# A nanobody against the bacterial protein ENO00_09000

The starting design is a 121-residue nanobody that sits against helices and neighbouring loops of the bacterial UPF0235 protein ENO00_09000, using its three CDRs and part of its framework. All structures and binding outcomes here are computed predictions, and none has been measured experimentally.

Target sequence: MISIKETTDGVVFNIRVLPRSSRCEIAGIQNDALKLKITAPPIEGQANEECIRFLSDALGVKRNRISIIAGRKSKNKSVAVTGLTTKDIESIIPT

Starting nanobody: QVQLVESGGGSVQAGGSLRLSCAASGVTDSINGMGWFRQAPGKQREFVAAIFSKSGATYYADSVKGRFTITRDNAKNTMYLQMDSLKPEDTAVYYCNAREMLEGGGVQHYWGQGTQVTVSS

Backbone model:
């Protein structure tokens, strides 16, 4: 189960990014973080942009509602999403 | 409005393969993903696999990773589940699912009628 923190206007959760994959994939959950395989190389701007684009697609929200609030240079990142609840996230990404 | 019709279920021996299809109609841009769930008799419905609409990214339950493959043909609005190396514990009714993100938040799920898969030893 991923660890989701509710905020005043959304949720915060952690991801672990695996770059240079052959395709985009949710690879499961590790240490309460959502594990994502992405195709971008491990270059900060490219990897972060692909994570935001993937999460925008998966969660069905515009990209400007998604921000990486910690770990922009790390494979372990914290992501904030406005306008969704914990229940919304769990419904989209069931375990 | 969204309608999902599964096909391809049947009976196979353990180690065999089946391919399920889900034909979708009434799909709009607000549908952000499709997937498969299954329910064995006396058990709760459980997640099997999902594919996200724009990225094509996939997500599998641990119990089926490496054996099942979800794909989508956008031109036909049809989703497939290739099931290889089937085991008796894969026996269940398999349901096609679509997820719609609602304006203002919330998620709406749509379900097909289900197709039976039976794996005998």
């Amino acid at each position: 189960m991923i660890s989701i923190k509710e905020t005043t206007d959304g949720v915060v959760f952690n991801i672990r990014v695996l770059p240079r994959s052959s395709r985009c994939e949710i690879a499961g959950i590790q240490n309460d973080a959502l594990k994502l395989k992405i195709t971008a190389p491990p270059i900060e701007g490219q990897a972060n942009e692909e994570c935001i684009r993937f999460l925008s697609d998966a969660l069905g929200v515009k990209r400007n509602r998604i921000s990486i609030i910690a770990g922009r240079k790390s494979k372990n990142k914290s992501v904030a999403v406005t306008g969704l609840t914990t229940k919304d996230i769990e419904s989209i990404i069931p375990t | 409005q969204v309608q999902l019709v599964e096909s391809g279920g049947g009976s196979v021996q353990a180690g065999g393969s089946l391919r399920l299809s889900c034909a979708a109609s009434g799909v709009t841009d607000s549908i952000n993903g499709m997937g498969w769930f299954r329910q064995a008799p006396g058990k709760q419905r459980e997640f099997v696999a999902a594919i996200f609409s724009k990225s094509g990214a996939t997500y599998y339950a641990d119990s089926v990773k490496g054996r099942f493959t979800i794909t989508r043909d956008n031109a036909k609005n049809t989703m497939y589940l290739q099931m290889d190396s089937l085991k008796p514990e894969d026996t269940a009714v398999y349901y096609c699912n679509a997820r719609e993100m609602l304006e203002g938040g919330g998620v709406q799920h749509y379900w097909g009628q289900g197709t039976q898969v039976t794996v005998s030893s």

Numbering runs sequentially along each chain, without an antibody scheme. In CDR2, the binder's K54 and S55 hydrogen-bond to target D57, while binder F52 and Y59 both lie against target I26. CDR3 covers the target helix bearing D88, S91 and I92. In CDR1, N32 bonds to the backbone of target A58, and framework residues F37 and F47 rest on target P94.

Each step makes one change to the parent sequence, the best design up to that point.

## The contacts at target D57 and D88

Step 1 is K54S in CDR2. The lysine lies against target D57 and hydrogen-bonds to it through its backbone. Relative to the parent sequence, the change is likely very detrimental to binding. The variant has no reliably predicted pose. Serine could offer the same backbone bond, so the loss probably involves the side chain, perhaps its positive charge beside the aspartate.

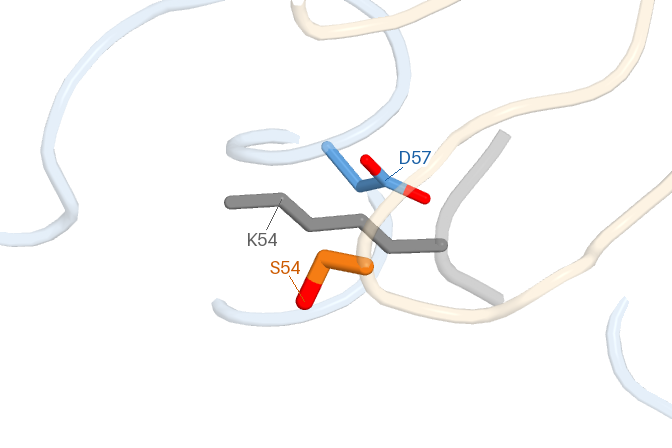
K54S beside target D57, with the old side chain gray, the new one orange and target residues blue. The close-ups each come from a single predicted structure, whose polar contacts are dashed; the text counts only contacts that most of the models share.

Step 2 is G106L, at a CDR3 glycine that only grazes target D88. This may render the binder far less potent, and the modelled complex becomes uncertain. The loop may need a backbone conformation that favors glycine, or there may be little room beside the aspartate.

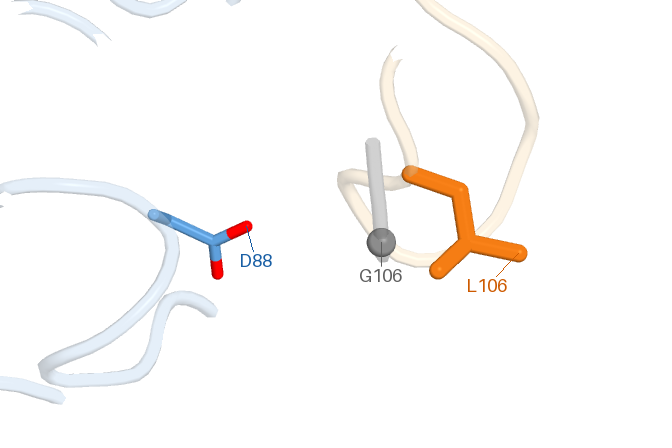
G106L near target D88.

Step 3, G106M, puts a more flexible side chain at the same marginal contact with target D88. Binding probably deteriorates sharply, again without a dependable pose. A branched and an unbranched hydrophobe fare alike, which suggests that the trouble is added bulk or the loss of glycine itself.

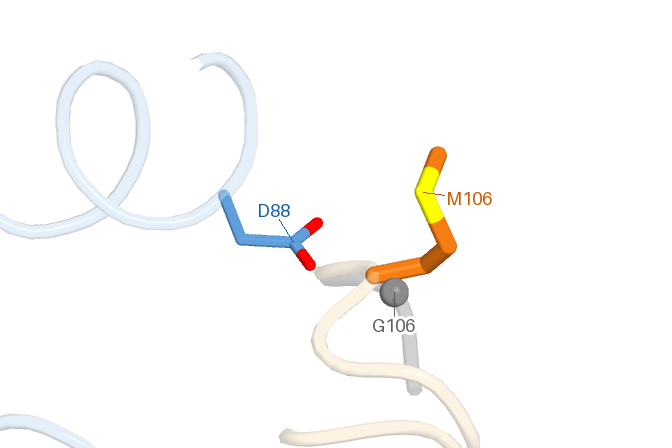
G106M laid onto the parent's pose, with target D88.

## CDR3 over target I92

Step 4 is M101A, shortening a binder methionine that lies across target L59, G60 and I92. The change is likely to be strongly detrimental to binding. No new contacts can be trusted, but a lone methyl group presumably gives up much of the methionine's packing and offers nothing in exchange.

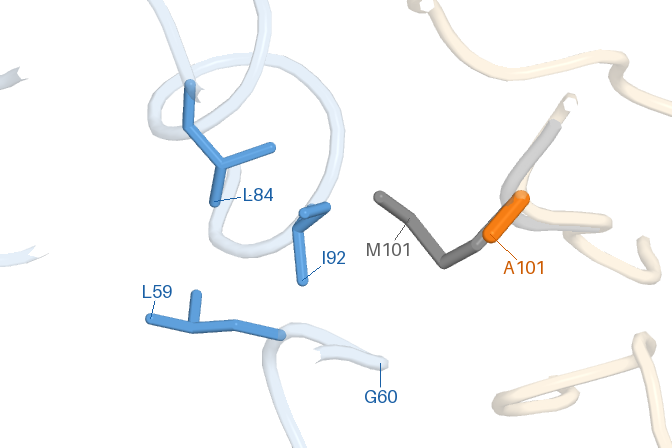
M101A laid onto the parent's pose, with target L59, G60, L84 and I92.

Step 5 is R99N, at a CDR3 arginine that just brushes target S91 and I92. It may leave the binder much less potent, and the nanobody can no longer be placed with confidence. Such light contacts do not explain so large a loss, although the arginine could be helping to shape the loop.

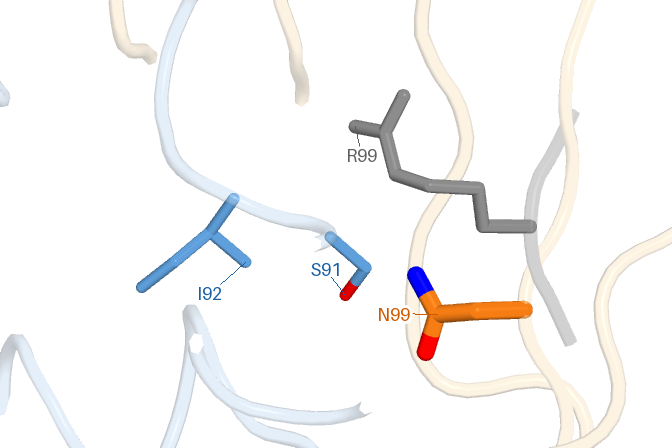
R99N with target S91 and I92.

## The aromatic rings around target I26

Step 6 is F52M in CDR2, where the phenylalanine sits against target I26, F54 and A58. For this variant, binding probably falls steeply, and no convincing pose emerges. Methionine is also hydrophobic, so this patch seems to need the broad, rigid face of a ring.

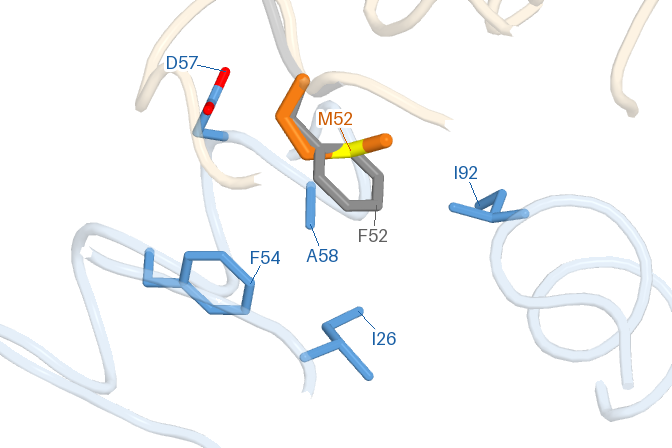
F52M laid onto the parent's pose, with target residues including I26, F54 and A58.

Step 7 is Y59R. The binder's tyrosine covers target I26, I93 and P94 and hydrogen-bonds to the backbone of that proline. The change is likely very damaging to binding, and it leaves the pose unresolved. Arginine can donate hydrogen bonds, but its flexible, charged side chain is probably a poor match for three nonpolar residues.

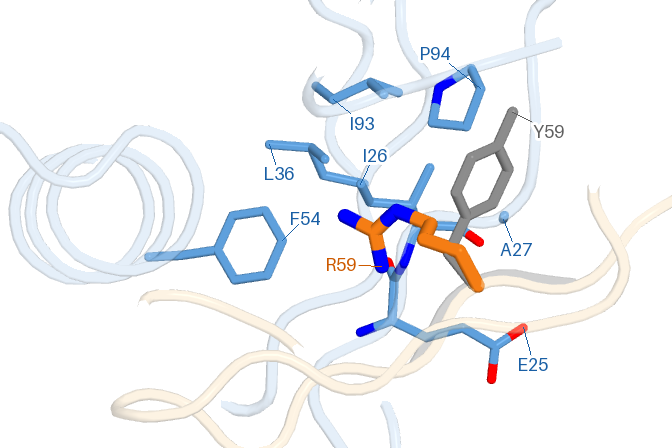
Y59R laid onto the parent's pose, with target residues including I26, I93 and P94.

## Along the target from D57 to G60

Step 8, M101T, returns to the CDR3 methionine spanning target L59, G60 and I92. This may render the binder far more potent, and the variant becomes the parent sequence. The threonine keeps the contact with target G60, gives up I92 and hydrogen-bonds to the backbone of L59. Farther along CDR3, the backbone of G106 gains a bond to target D88.

Target L59 lies where a helix gives way to a loop, a place where backbone groups often lack partners. A short side chain with a hydroxyl can satisfy one, which would explain why threonine and alanine behave so differently. A better-seated CDR3 may also contribute.

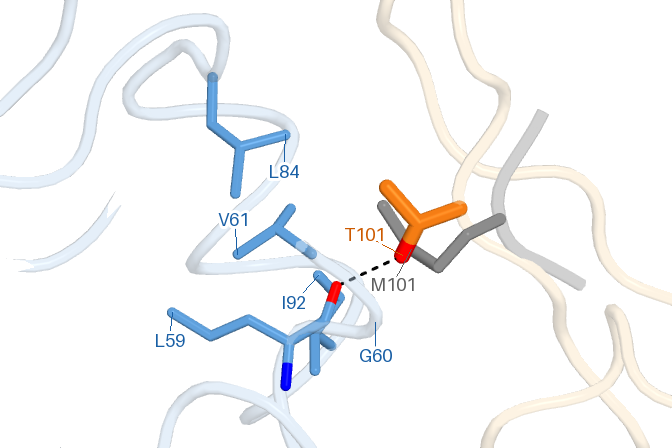
M101T with target L59, G60, V61, L84 and I92.

Step 9 is S55T in CDR2. The serine hydrogen-bonds to target D57 through both its backbone and its side chain. Binding probably improves, and the change is carried forward alongside M101T. Threonine retains both bonds and also presses against the aspartate. Its extra methyl group plausibly adds contact surface while restricting the hydroxyl to a useful orientation.

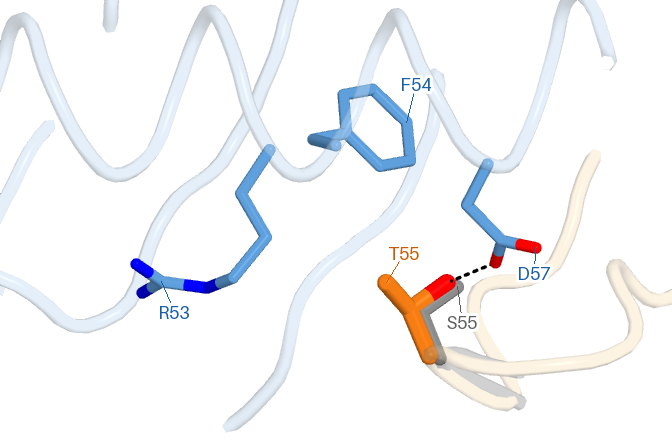
S55T with target R53, F54 and D57.

Step 10 is R99L. In the current parent sequence, this binder arginine rests against target I92. The change is likely highly detrimental to binding, with no trustworthy pose to inspect. Leucine ought to suit an isoleucine neighbour, so hydrophobicity alone appears insufficient. Like asparagine, it may simply be too short.

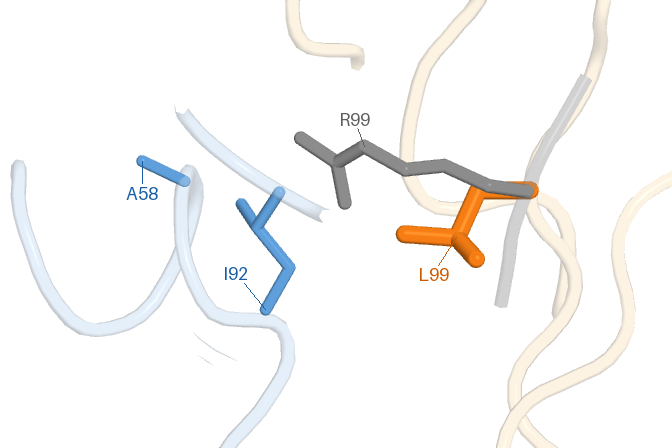
R99L laid onto the parent's pose, with target A58 and I92.

Step 11 is K54Y, at the CDR2 lysine that still leans on target D57 and bonds to it through the backbone. It may make the binder far less potent, and the predicted placement is unreliable. A large replacement fares poorly just as a small one does, consistent with a need for lysine's charge or flexible reach.

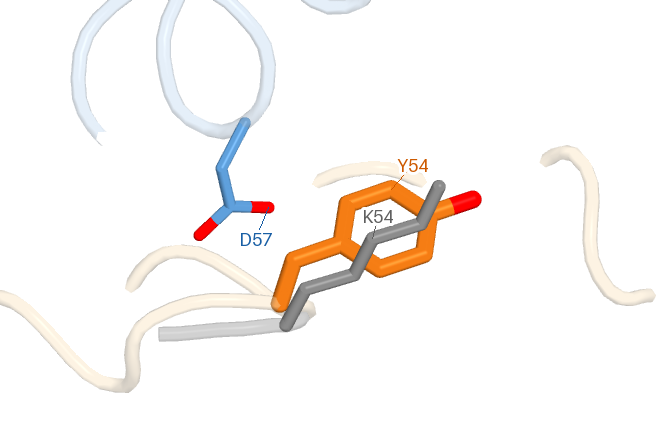
K54Y laid onto the parent's pose, with target D57.

## Around the target helix from F54 to A58

Step 12 is A57G, removing a CDR2 methyl group that sits against target C24 and F54. For this variant, binding probably improves, and it becomes the parent sequence, with S55T and M101T retained. The glycine hardly reaches those two residues, but its neighbours gain. Binder F52 now fits against target F54 and D57, and the backbone of binder S53 bonds to target D57. Losing the methyl, or gaining backbone freedom, may let CDR2 settle closer to the helix, so that one local contact is traded for a better fit of the loop.

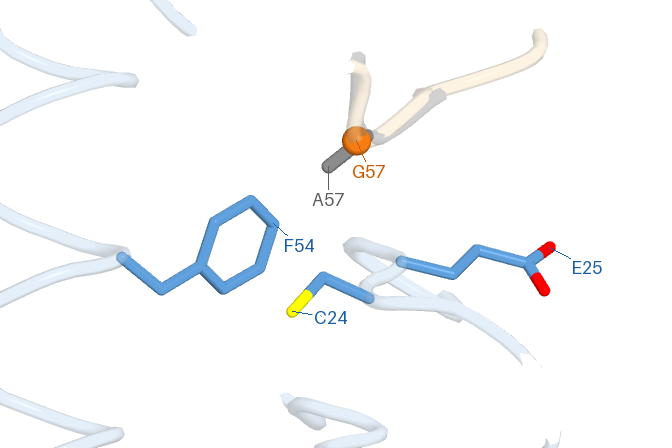
A57G with target C24, E25 and F54.

Step 13 is R99Y. The binder's arginine now hydrogen-bonds to the backbone of target A58 as well as touching I92. The change is likely neutral for binding, so the parent sequence keeps arginine. Tyrosine reproduces both contacts. Around it, binder H109 takes over from V107 in lying against target S91, while binder F52 loses its contact with target D57 and binder G106 its bond to target D88. Arginine and tyrosine both combine length with a polar tip, which may set them apart from asparagine and leucine, though those are tested in earlier parent sequences.

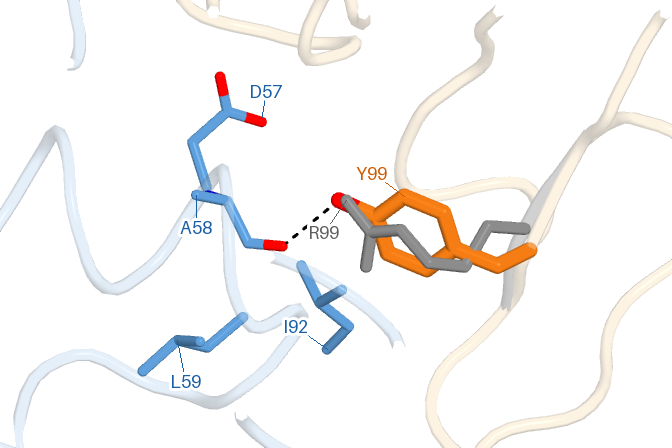
R99Y with target D57, A58, L59 and I92.

Step 14 is G56Y, at a CDR2 glycine in faint contact with target R23 and D57. It may leave the binder about equally potent, and it is not kept. The tyrosine only skims target D57. Its ring presumably points away from the interface, where it neither clashes nor contributes.

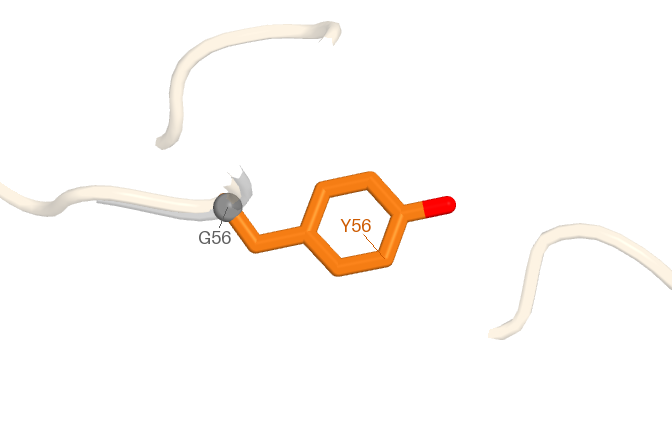
G56Y, with no target residue close enough to be drawn.

Step 15 is S53T, at the binder serine whose backbone bonds to target D57. Binding probably persists essentially unchanged, and the serine stays. Threonine makes the same bond. Because that contact uses the main chain, an added methyl probably has little to offer.

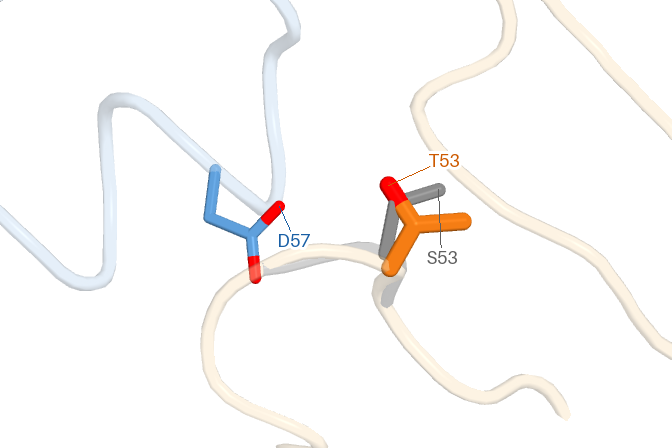
S53T beside target D57.

## The target loops at P94 and G60

Step 16 is Y59P, replacing the binder tyrosine that lies over target I26, I93 and P94 and bonds to the P94 backbone. This is likely very detrimental to binding, and no credible pose is found. Like arginine, proline lacks the aromatic face. It also cannot donate the hydrogen bond, and it may distort the adjacent backbone pairing of binder T58 with target I26.

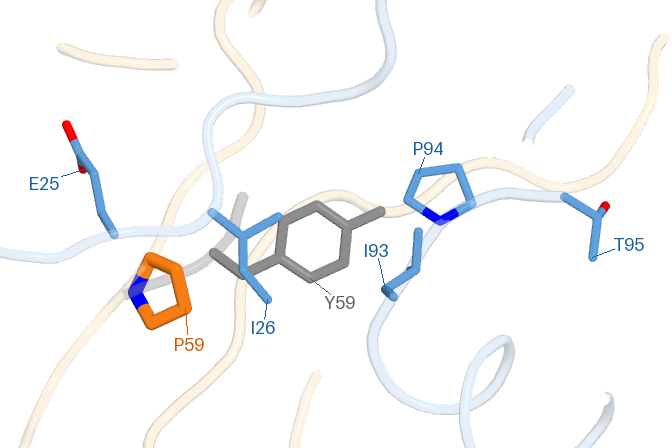
Y59P with target E25, I26, I93, P94 and T95.

Step 17 is T101R in CDR3, where the threonine bonds to the backbone of target L59 and touches G60. It may render the binder much less potent, so threonine stays. The arginine still meets target G60 and extends to L84 and the backbone of G83, where it makes a hydrogen bond, but the L59 bond is gone. Binder R99 also swaps its bond to the backbone of target A58 for one to that of I92. The new contacts apparently cannot replace the anchoring at the helix end.

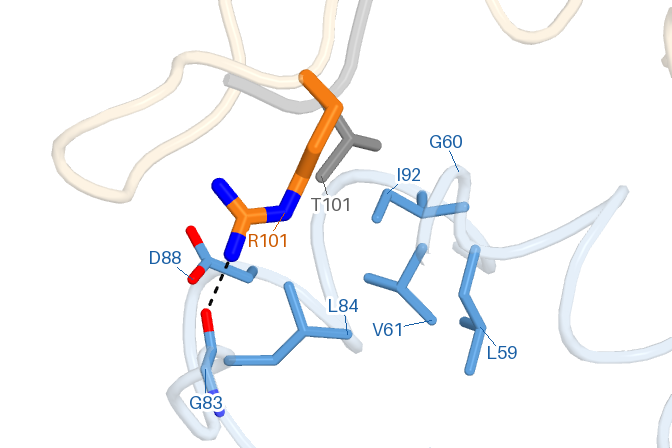
T101R with target residues including L59, G60, G83 and L84.

## The whole interface

The best design carries S55T, A57G and M101T. It is predicted to bind far better than the starting nanobody, with a confidently modelled interface.

Final nanobody: QVQLVESGGGSVQAGGSLRLSCAASGVTDSINGMGWFRQAPGKQREFVAAIFSKTGGTYYADSVKGRFTITRDNAKNTMYLQMDSLKPEDTAVYYCNARETLEGGGVQHYWGQGTQVTVSS

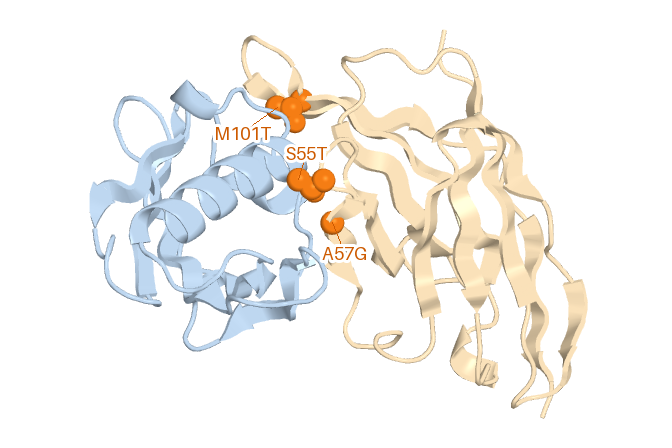
The final complex, with the target pale blue, the binder pale orange and the changes S55T, A57G and M101T as orange spheres.

The predictions favor a CDR2 that closes around target D57, with backbone hydrogen bonds from binder positions 53 to 55, lysine at 54 and threonine at 55. Glycine is preferred to alanine at binder position 57, apparently because it lets the loop sit closer. The nonpolar surface around target I26, F54 and P94 is best served by the binder's aromatic F52 and Y59, with the tyrosine also bonding to the target backbone.

In CDR3, the predictions favor a short hydroxyl-bearing side chain at 101 to meet the backbone of target L59. They also favor a long side chain with a polar tip at 99, arginine or tyrosine, to bridge target A58 and I92, and glycine at 106 beside target D88.

The binder changes to avoid, on these predictions, are removing either aromatic ring, replacing K54, putting bulky hydrophobes at 106, shortening 99, and using alanine or arginine at 101. Threonine at 53 and tyrosine at 56 are tolerated, but neither is expected to strengthen binding.